The surface that the binder covered on ribonuclease P protein component 2, from Candidatus Lokiarchaeota, ran across a helical region and onto a neighboring strand. Three tryptophans offered broad rings to pack against, interspersed with leucines, polar side chains and positively charged arginines.

Target sequence: MVVKKERNRYILFKVIAKGNSDLDQREVLNAIWQSIWKYFGLREASKIGLWLLDIDFKEGFGVIRCSHNTKEIVISAITLITEISSKKVILSPIKTSGTIRSIKTLKKLITNKG

Starting binder sequence: SEERRKELLKILGQAFIELQIALQDFRQEVEEGIEDDEEREEILEMIDEIMKEIERLFGAMAKLLQ

In silico complex, binder last:
Amino acid sequence: MVVKKERNRYILFKVIAKGNSDLDQREVLNAIWQSIWKYFGLREASKIGLWLLDIDFKEGFGVIRCSHNTKEIVISAITLITEISSKKVILSPIKTSGTIRSIKTLKKLITNKG
Amino acid sequence: SEERRKELLKILGQAFIELQIALQDFRQEVEEGIEDDEEREEILEMIDEIMKEIERLFGAMAKLLQ
Repeated sequence: MVVKKERNRYILFKVIAKGNSDLDQREVLNAIWQSIWKYFGLREASKIGLWLLDIDFKEGFGVIRCSHNTKEIVISAITLITEISSKKVILSPIKTSGTIRSIKTLKKLITNKG
Repeated sequence: SEERRKELLKILGQAFIELQIALQDFRQEVEEGIEDDEEREEILEMIDEIMKEIERLFGAMAKLLQ
């Protein structure tokens, strides 16, 4: 059995934004990349394999996929973000997992508590 | 020379970020706009491969400019 080297990590994070902001996925992705570059440099940024899989300002969460060995860099970068497109936001990591299934399960539990 | 290297790294980083955003936008358009499942999946795989090459090349250039 061959084990693939390209392992992914999925990060569920809470989105706390001021009011009824109309941010979109592109703006969030840009802010995350800018934070990674600012604090870790382009060389580290080129290793992340970052994909913003979901962002839902209504339910207040998002999901990132990145390379498994860059999880800590991504977590640090998103926690350092204080604004996106001149609007105050907080991106707070909740759970990391090697499977998207675990993230989707927790996401359903959080949103069904309403 | 060191001042020039820092400026080139800044330009490269901004180009990298813009390219990453454009690729993610394109990937979303393919997911939403191509109805044929086989064709859609093939193009999505190509986009993923392009991303990997871009990351490799930008990382190599960044290492040379440090």

The 66-residue minibinder met this surface with two helices. The first lay against the target's Trp33, Trp37 and Leu42, the second passed its Arg43, Ser46 and Gly49, and both reached its Trp51. Each variant below carried one substitution in the template, meaning the best design up to that point, and was compared with it. All structures and outcomes described here were computed from a model and have not been verified by measurement.

## Variant 1: Ile17 to Phe

Ile17 to Phe was predicted to be unfavorable for binding. In the template, this first-helix isoleucine rested against the target's Trp33, Gln34 and Trp37, whereas the variant could not be placed reliably on the target. Phenylalanine is also hydrophobic, but its larger, rigid ring may not have fitted the space.

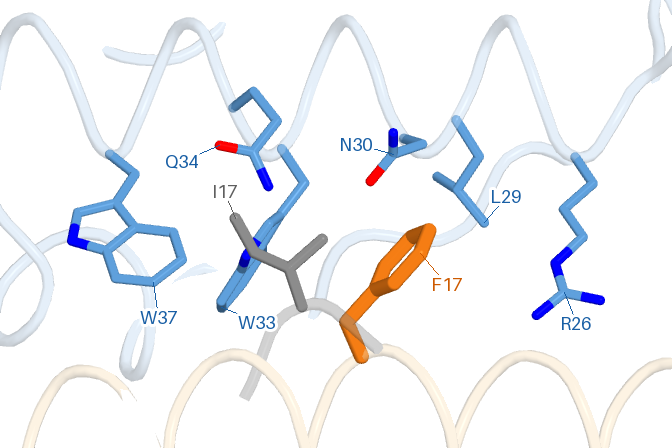
Ile17 to Phe, with the old side chain in gray, the new one in orange, and target residues including Trp33, Gln34 and Trp37 in blue. In every panel, a dashed line is a polar contact in that particular model; the text goes by what most predictions agree on, which may be fewer bonds.

## Variant 2: Gln20 to Met

Basically, Gln20 to Met pushed predicted binding neither up nor down. Both side chains lay against the target's Trp33, and the binder's Ile21 gained a contact with the same ring. Exchanging an amide for a nonpolar group of similar reach brought no clear benefit, so the starting design remained the template.

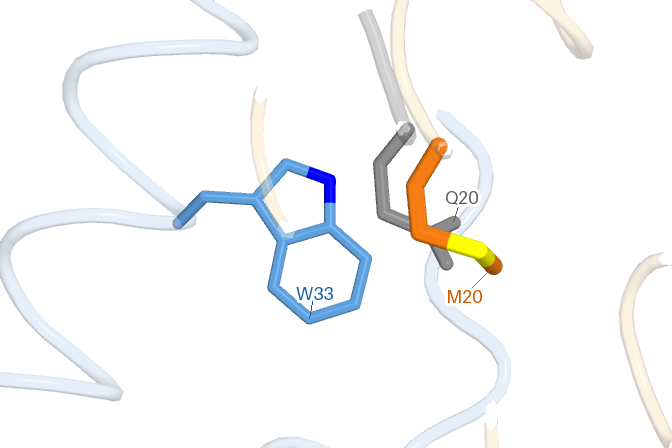
Gln20 to Met beside the target's Trp33.

## Variant 3: Met51 to Asn

Once Met51 to Asn was introduced, the design became a far tighter binder in the model. The asparagine, on the second helix, touched the target's Trp51 as the methionine had. The gains appeared on the first helix: Leu23 met the target's Trp51, Gln24 packed against its Leu52, and Gln28 formed a hydrogen bond with its Gln25.

The shorter side chain may have let both helices settle around the tryptophan, which illustrates why contacts away from a substitution deserve inspection. This variant became the template.

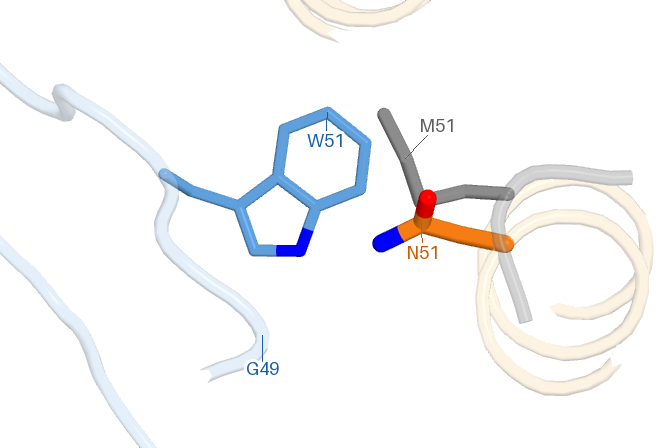
Met51 to Asn near the target's Gly49 and Trp51.

## Variant 4: Gly13 to Ala

Were Gly13 to Ala adopted, the model indicated, the target would be held far more weakly. The first-helix glycine had only grazed the target's Trp37 and Leu42. Alanine pressed against Trp37, and new contacts formed elsewhere, but the binder's Leu12 and Phe16 lost the target's Leu42, and Gln14 lost its Trp37. Although alanine generally stabilizes helices, even a methyl group seemed too much at this close approach.

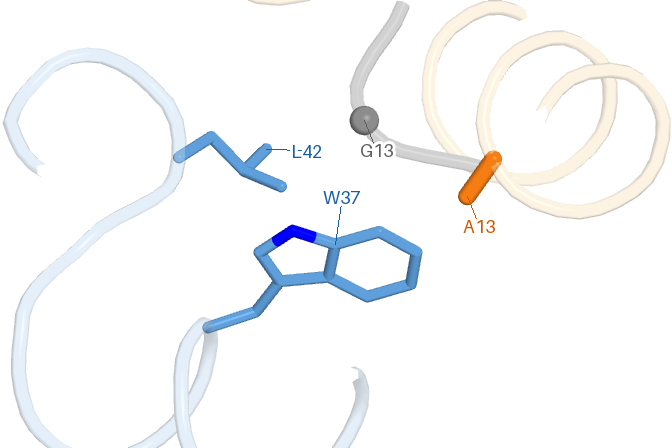
Gly13 to Ala with the target's Trp37 and Leu42.

## Variant 5: Phe16 to Lys

Phe16 to Lys was computed to be highly unfavorable for binding. The phenylalanine had reached from the first helix to the target's Trp33, Leu42, Ala45 and Ser46. With lysine, no dependable bound arrangement emerged. Losing the ring and bringing a charge into this largely nonpolar patch were both plausible costs.

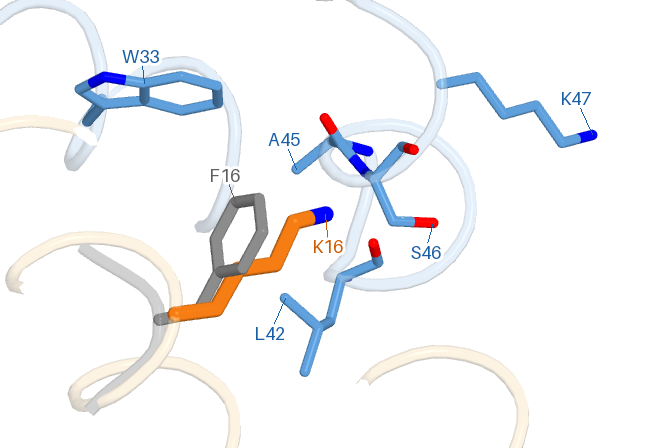
Phe16 to Lys, laid onto the template's pose, near the target's Trp33, Leu42, Ala45 and Ser46.

## Variant 6: Asp48 to Leu

Asp48 to Leu pushed modelled binding downward. The second-helix aspartate had formed a salt bridge with the target's Arg65. Leucine merely brushed that arginine and the target's Trp51, and the binder's Leu23 lost its contact with the tryptophan. The substitution apparently gave up a charge pair without earning hydrophobic packing in return.

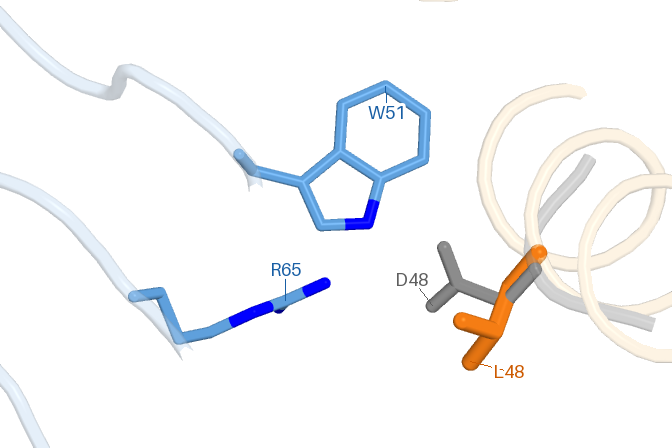
Asp48 to Leu with the target's Trp51 and Arg65.

## Variant 7: Lys10 to Glu

With Lys10 to Glu in place, the design was predicted to bind neither more tightly nor more weakly. Both side chains, early in the first helix, made only glancing contact with the target's Trp37. Reversing the charge probably mattered little because neither had a charged partner on the target. The template kept its lysine.

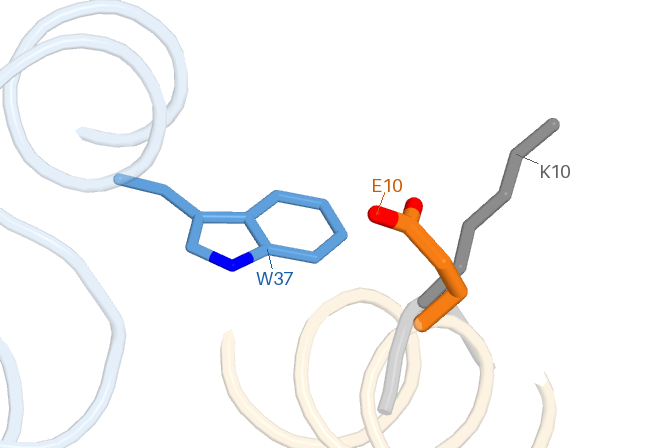
Lys10 to Glu near the target's Trp37.

## Variant 8: Phe16 to Val

Adopting Phe16 to Val was expected to leave the target more weakly held. Valine made no consistent contact with the patch the ring had covered. The binder's Gln14 left the target's Trp37 and hydrogen-bonded to its Asn30 and Gln34, while the binder's Leu12 and Lys63 lost the target's Leu42 and Arg43, respectively. Hydrophobic character alone seemed insufficient here without the reach of the ring.

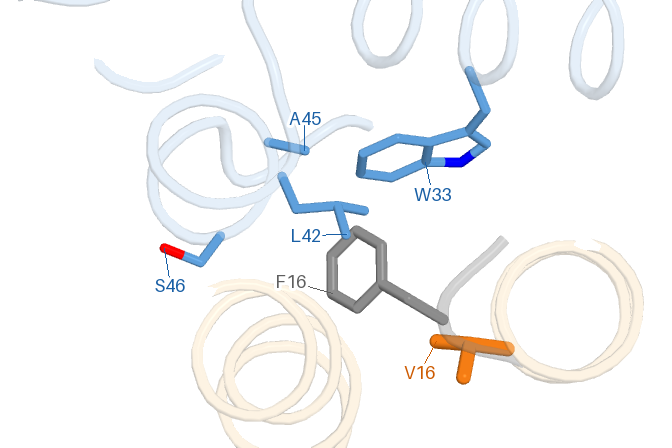
Phe16 to Val with the target's Trp33, Leu42, Ala45 and Ser46.

## Variant 9: Gln20 to Met, with Asn51

Gln20 to Met, now made in the template carrying Asn51, was unfavorable for predicted binding. Methionine again lay against the target's Trp33, but on the second helix Ile47 lost the target's Trp51 and Asp48 lost its salt bridge to the target's Arg65. Those distant losses may explain the decline. A substitution that was neutral in one template thus carried a cost in another.

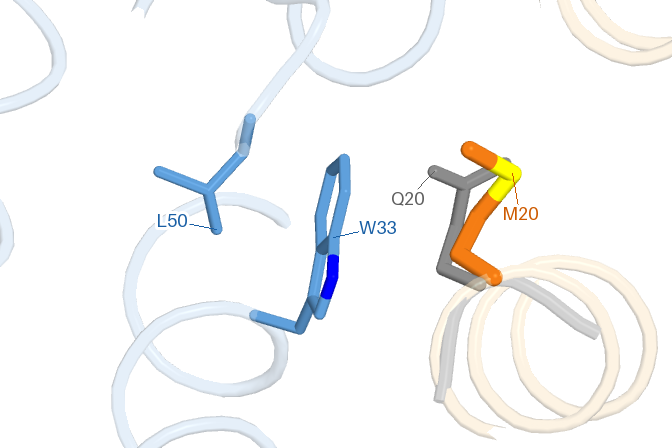
Gln20 to Met with the target's Trp33 and Leu50.

## Variant 10: Ile17 to Leu

Ile17 to Leu drove computed binding sharply downward. The isoleucine's fit against the target's Trp33, Gln34 and Trp37 gave way to an uncertain placement of the whole binder. These side chains have the same atoms and differ in where they branch, so shape was the likely issue, although there were no trustworthy new contacts to confirm it.

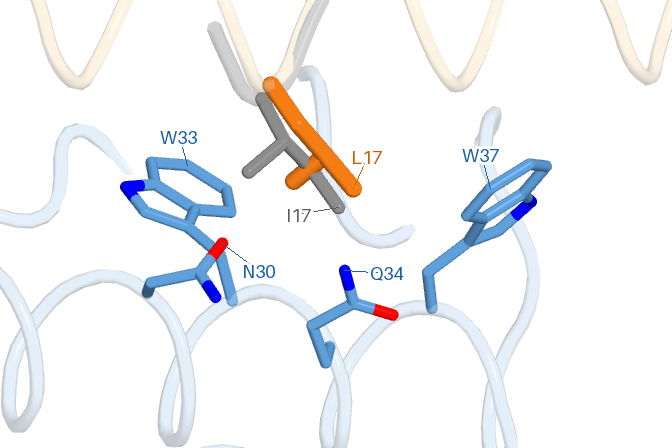
Ile17 to Leu near the target's Asn30, Trp33, Gln34 and Trp37.

## Variant 11: Asp25 to Asn

Once Asp25 to Asn was introduced, the modelled binder was about as tight as before. The first-helix salt bridge with the target's Arg26 faded to a slight touch, and the binder's Gln14 lost the target's Trp37. This charge pair apparently contributed little, as often happens when water competes for both partners. The aspartate was retained.

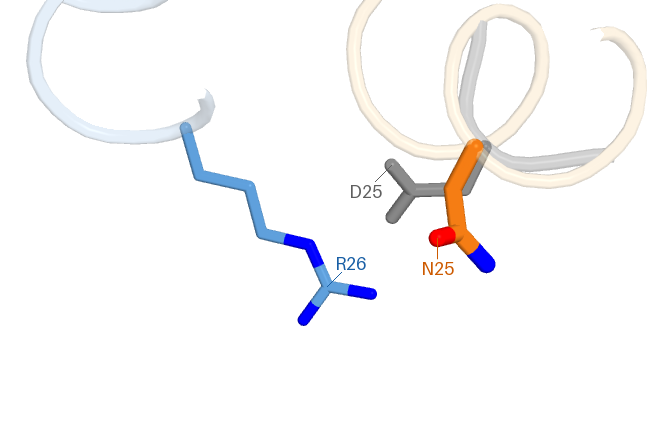
Asp25 to Asn beside the target's Arg26.

## Variant 12: Gly13 to Tyr

Were Gly13 to Tyr adopted, the predicted hold on the target would be much weaker. Glycine had sat just within reach of the target's Trp37 and Leu42, and with tyrosine the model found no convincing way to seat the binder. Together with the alanine result, this suggested that the position had little room for a side chain.

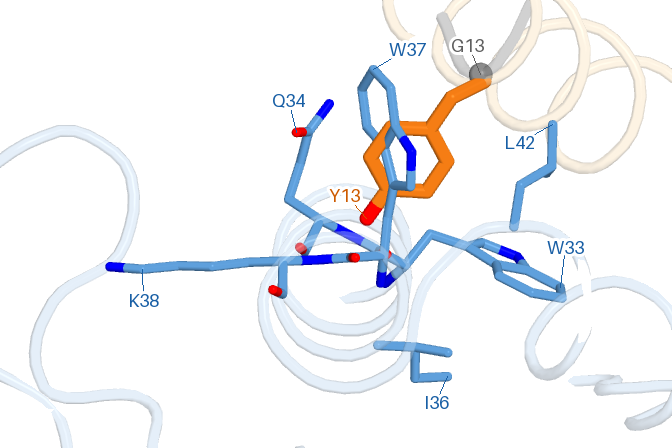
Gly13 to Tyr, laid onto the template's pose, among target residues including Trp33, Trp37 and Leu42.

## Variant 13: Ile21 to Leu

Ile21 to Leu was neutral for binding in the model. Leucine preserved the packing against the target's Arg26, Leu29 and Asn30. The binder's Glu18 gained a salt bridge to that arginine, while its Lys52 lost one to the target's Glu6. The exchange that had been so costly at position 17 was tolerated one helical turn away, though it was not carried forward.

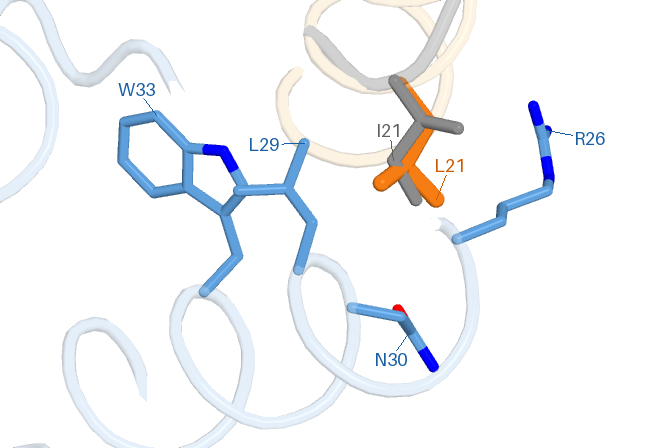
Ile21 to Leu with the target's Arg26, Leu29, Asn30 and Trp33.

## Variant 14: Lys10 to Tyr

Basically, Lys10 to Tyr left predicted binding where it was. Tyrosine packed against the target's Trp37, which lysine had only skimmed. An added aromatic contact at the rim of an interface may stay too exposed to contribute much, and the template was unchanged.

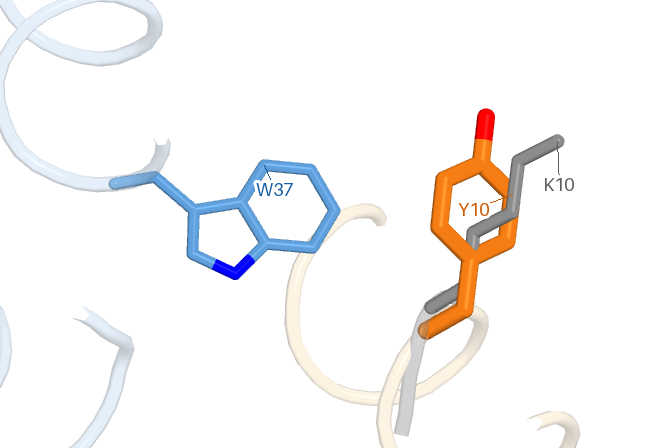
Lys10 to Tyr beside the target's Trp37.

## Variant 15: Ile17 to Ser

After Ile17 to Ser was introduced, the design became a weaker binder in the prediction. Serine left the target's Trp33, Gln34 and Trp37 for its Leu29 and Asn30, hydrogen-bonding to the latter's backbone. The binder shifted, and its Leu12 and Phe16 came away from the target's Leu42. New contacts from the binder's Leu9 evidently did not compensate, suggesting that isoleucine had helped position the entire helix.

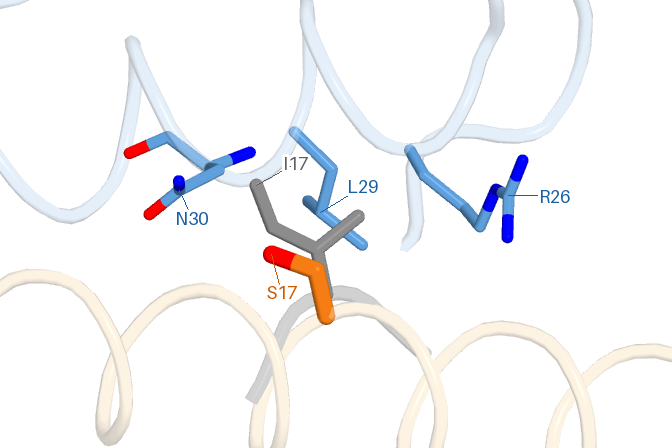
Ile17 to Ser, with the template laid onto the new pose, near the target's Arg26, Leu29 and Asn30.

## Variant 16: Glu55 to His

With Glu55 to His, the target was expected to be held about equally tightly. Like the second-helix glutamate, histidine touched the target's Ser46 and hydrogen-bonded to the backbone of its Gly49. It also packed against that glycine, while the binder's Phe16 lost contact with the serine. The preserved hydrogen bond may have mattered more than the charge. Glutamate stayed in the template.

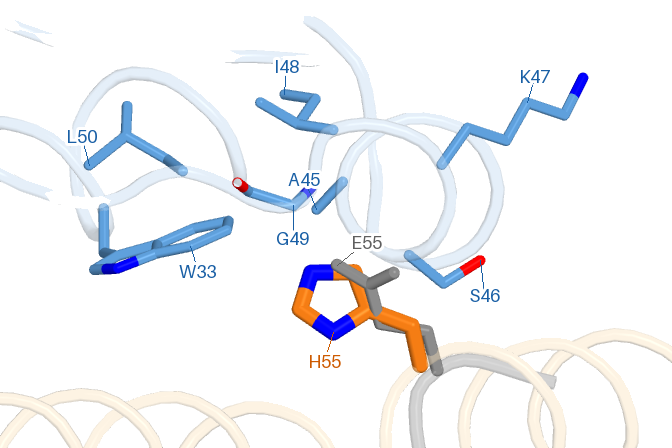
Glu55 to His among target residues including Ser46 and Gly49.

## Variant 17: Lys63 to Tyr

Lys63 to Tyr was predicted to be unfavorable for binding. Both side chains, near the end of the second helix, lay against the target's Arg43, so removing a positive charge might have seemed helpful. The binder's Lys52 lost its salt bridge to the target's Glu6, but the same loss had accompanied the neutral Ile21 to Leu. The contacts did not readily explain this result.

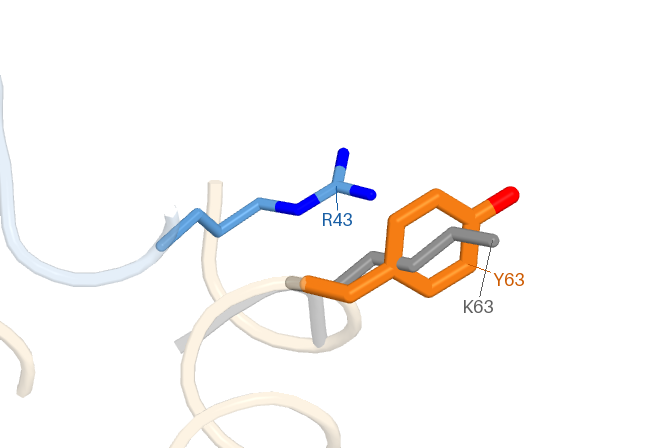
Lys63 to Tyr beside the target's Arg43.

## Variant 18: Gln28 to Asn

Gln28 to Asn pushed modelled binding upward. The shorter amide kept the hydrogen bond from the first helix to the target's Gln25. Meanwhile, the binder's Asp48 gained a hydrogen bond to the target's Trp51, and its Lys52 lost the salt bridge to the target's Glu6. Making the same bond with a shorter side chain may have seated the binder better around the tryptophan. This substitution was kept.

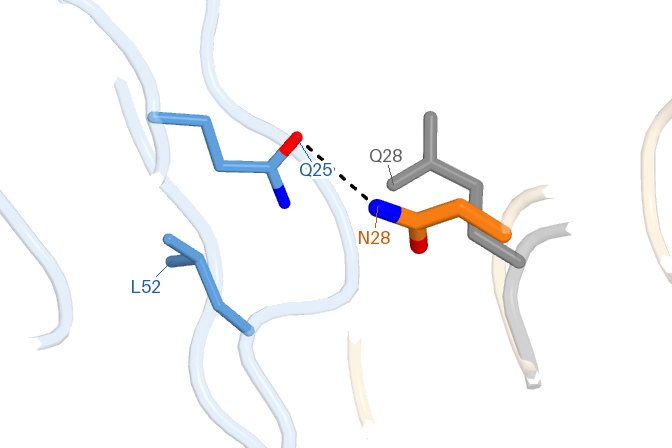
Gln28 to Asn with the target's Gln25 and Leu52.

## What the predictions favored

The best design combined Met51 to Asn with Gln28 to Asn. It had a confidently modelled interface and was predicted to bind far better than the starting design.

Final binder sequence: SEERRKELLKILGQAFIELQIALQDFRNEVEEGIEDDEEREEILEMIDEINKEIERLFGAMAKLLQ

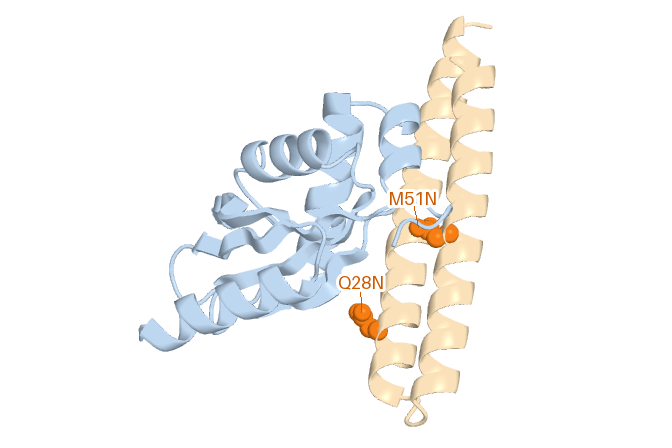
The final complex, with the target in pale blue, the binder in pale orange, and its substituted Asn28 and Asn51 side chains as orange spheres.

Against the target's Trp33, Trp37 and Leu42, the predictions favored a closely fitted first helix: glycine at 13, a large hydrophobic phenylalanine at 16, and specifically isoleucine at 17. Every replacement tried at these positions lowered predicted binding.

Around the target's Trp51 and Gln25, they favored short polar side chains on the binder: asparagine at 51 and 28, and aspartate at 48 to pair with the target's Arg65. The binder's Leu23, Gln24 and Ile47 supplied packing around the tryptophan, though they were never varied. Binder positions 10, 21, 25 and 55 accepted the substitutions tried without clear gain.

The changes to avoid, according to the model, were adding bulk at binder position 13, shrinking or charging 16, reshaping 17, and replacing the acid at 48 with leucine, along with tyrosine at 63 and, once Asn51 was present, methionine at 20.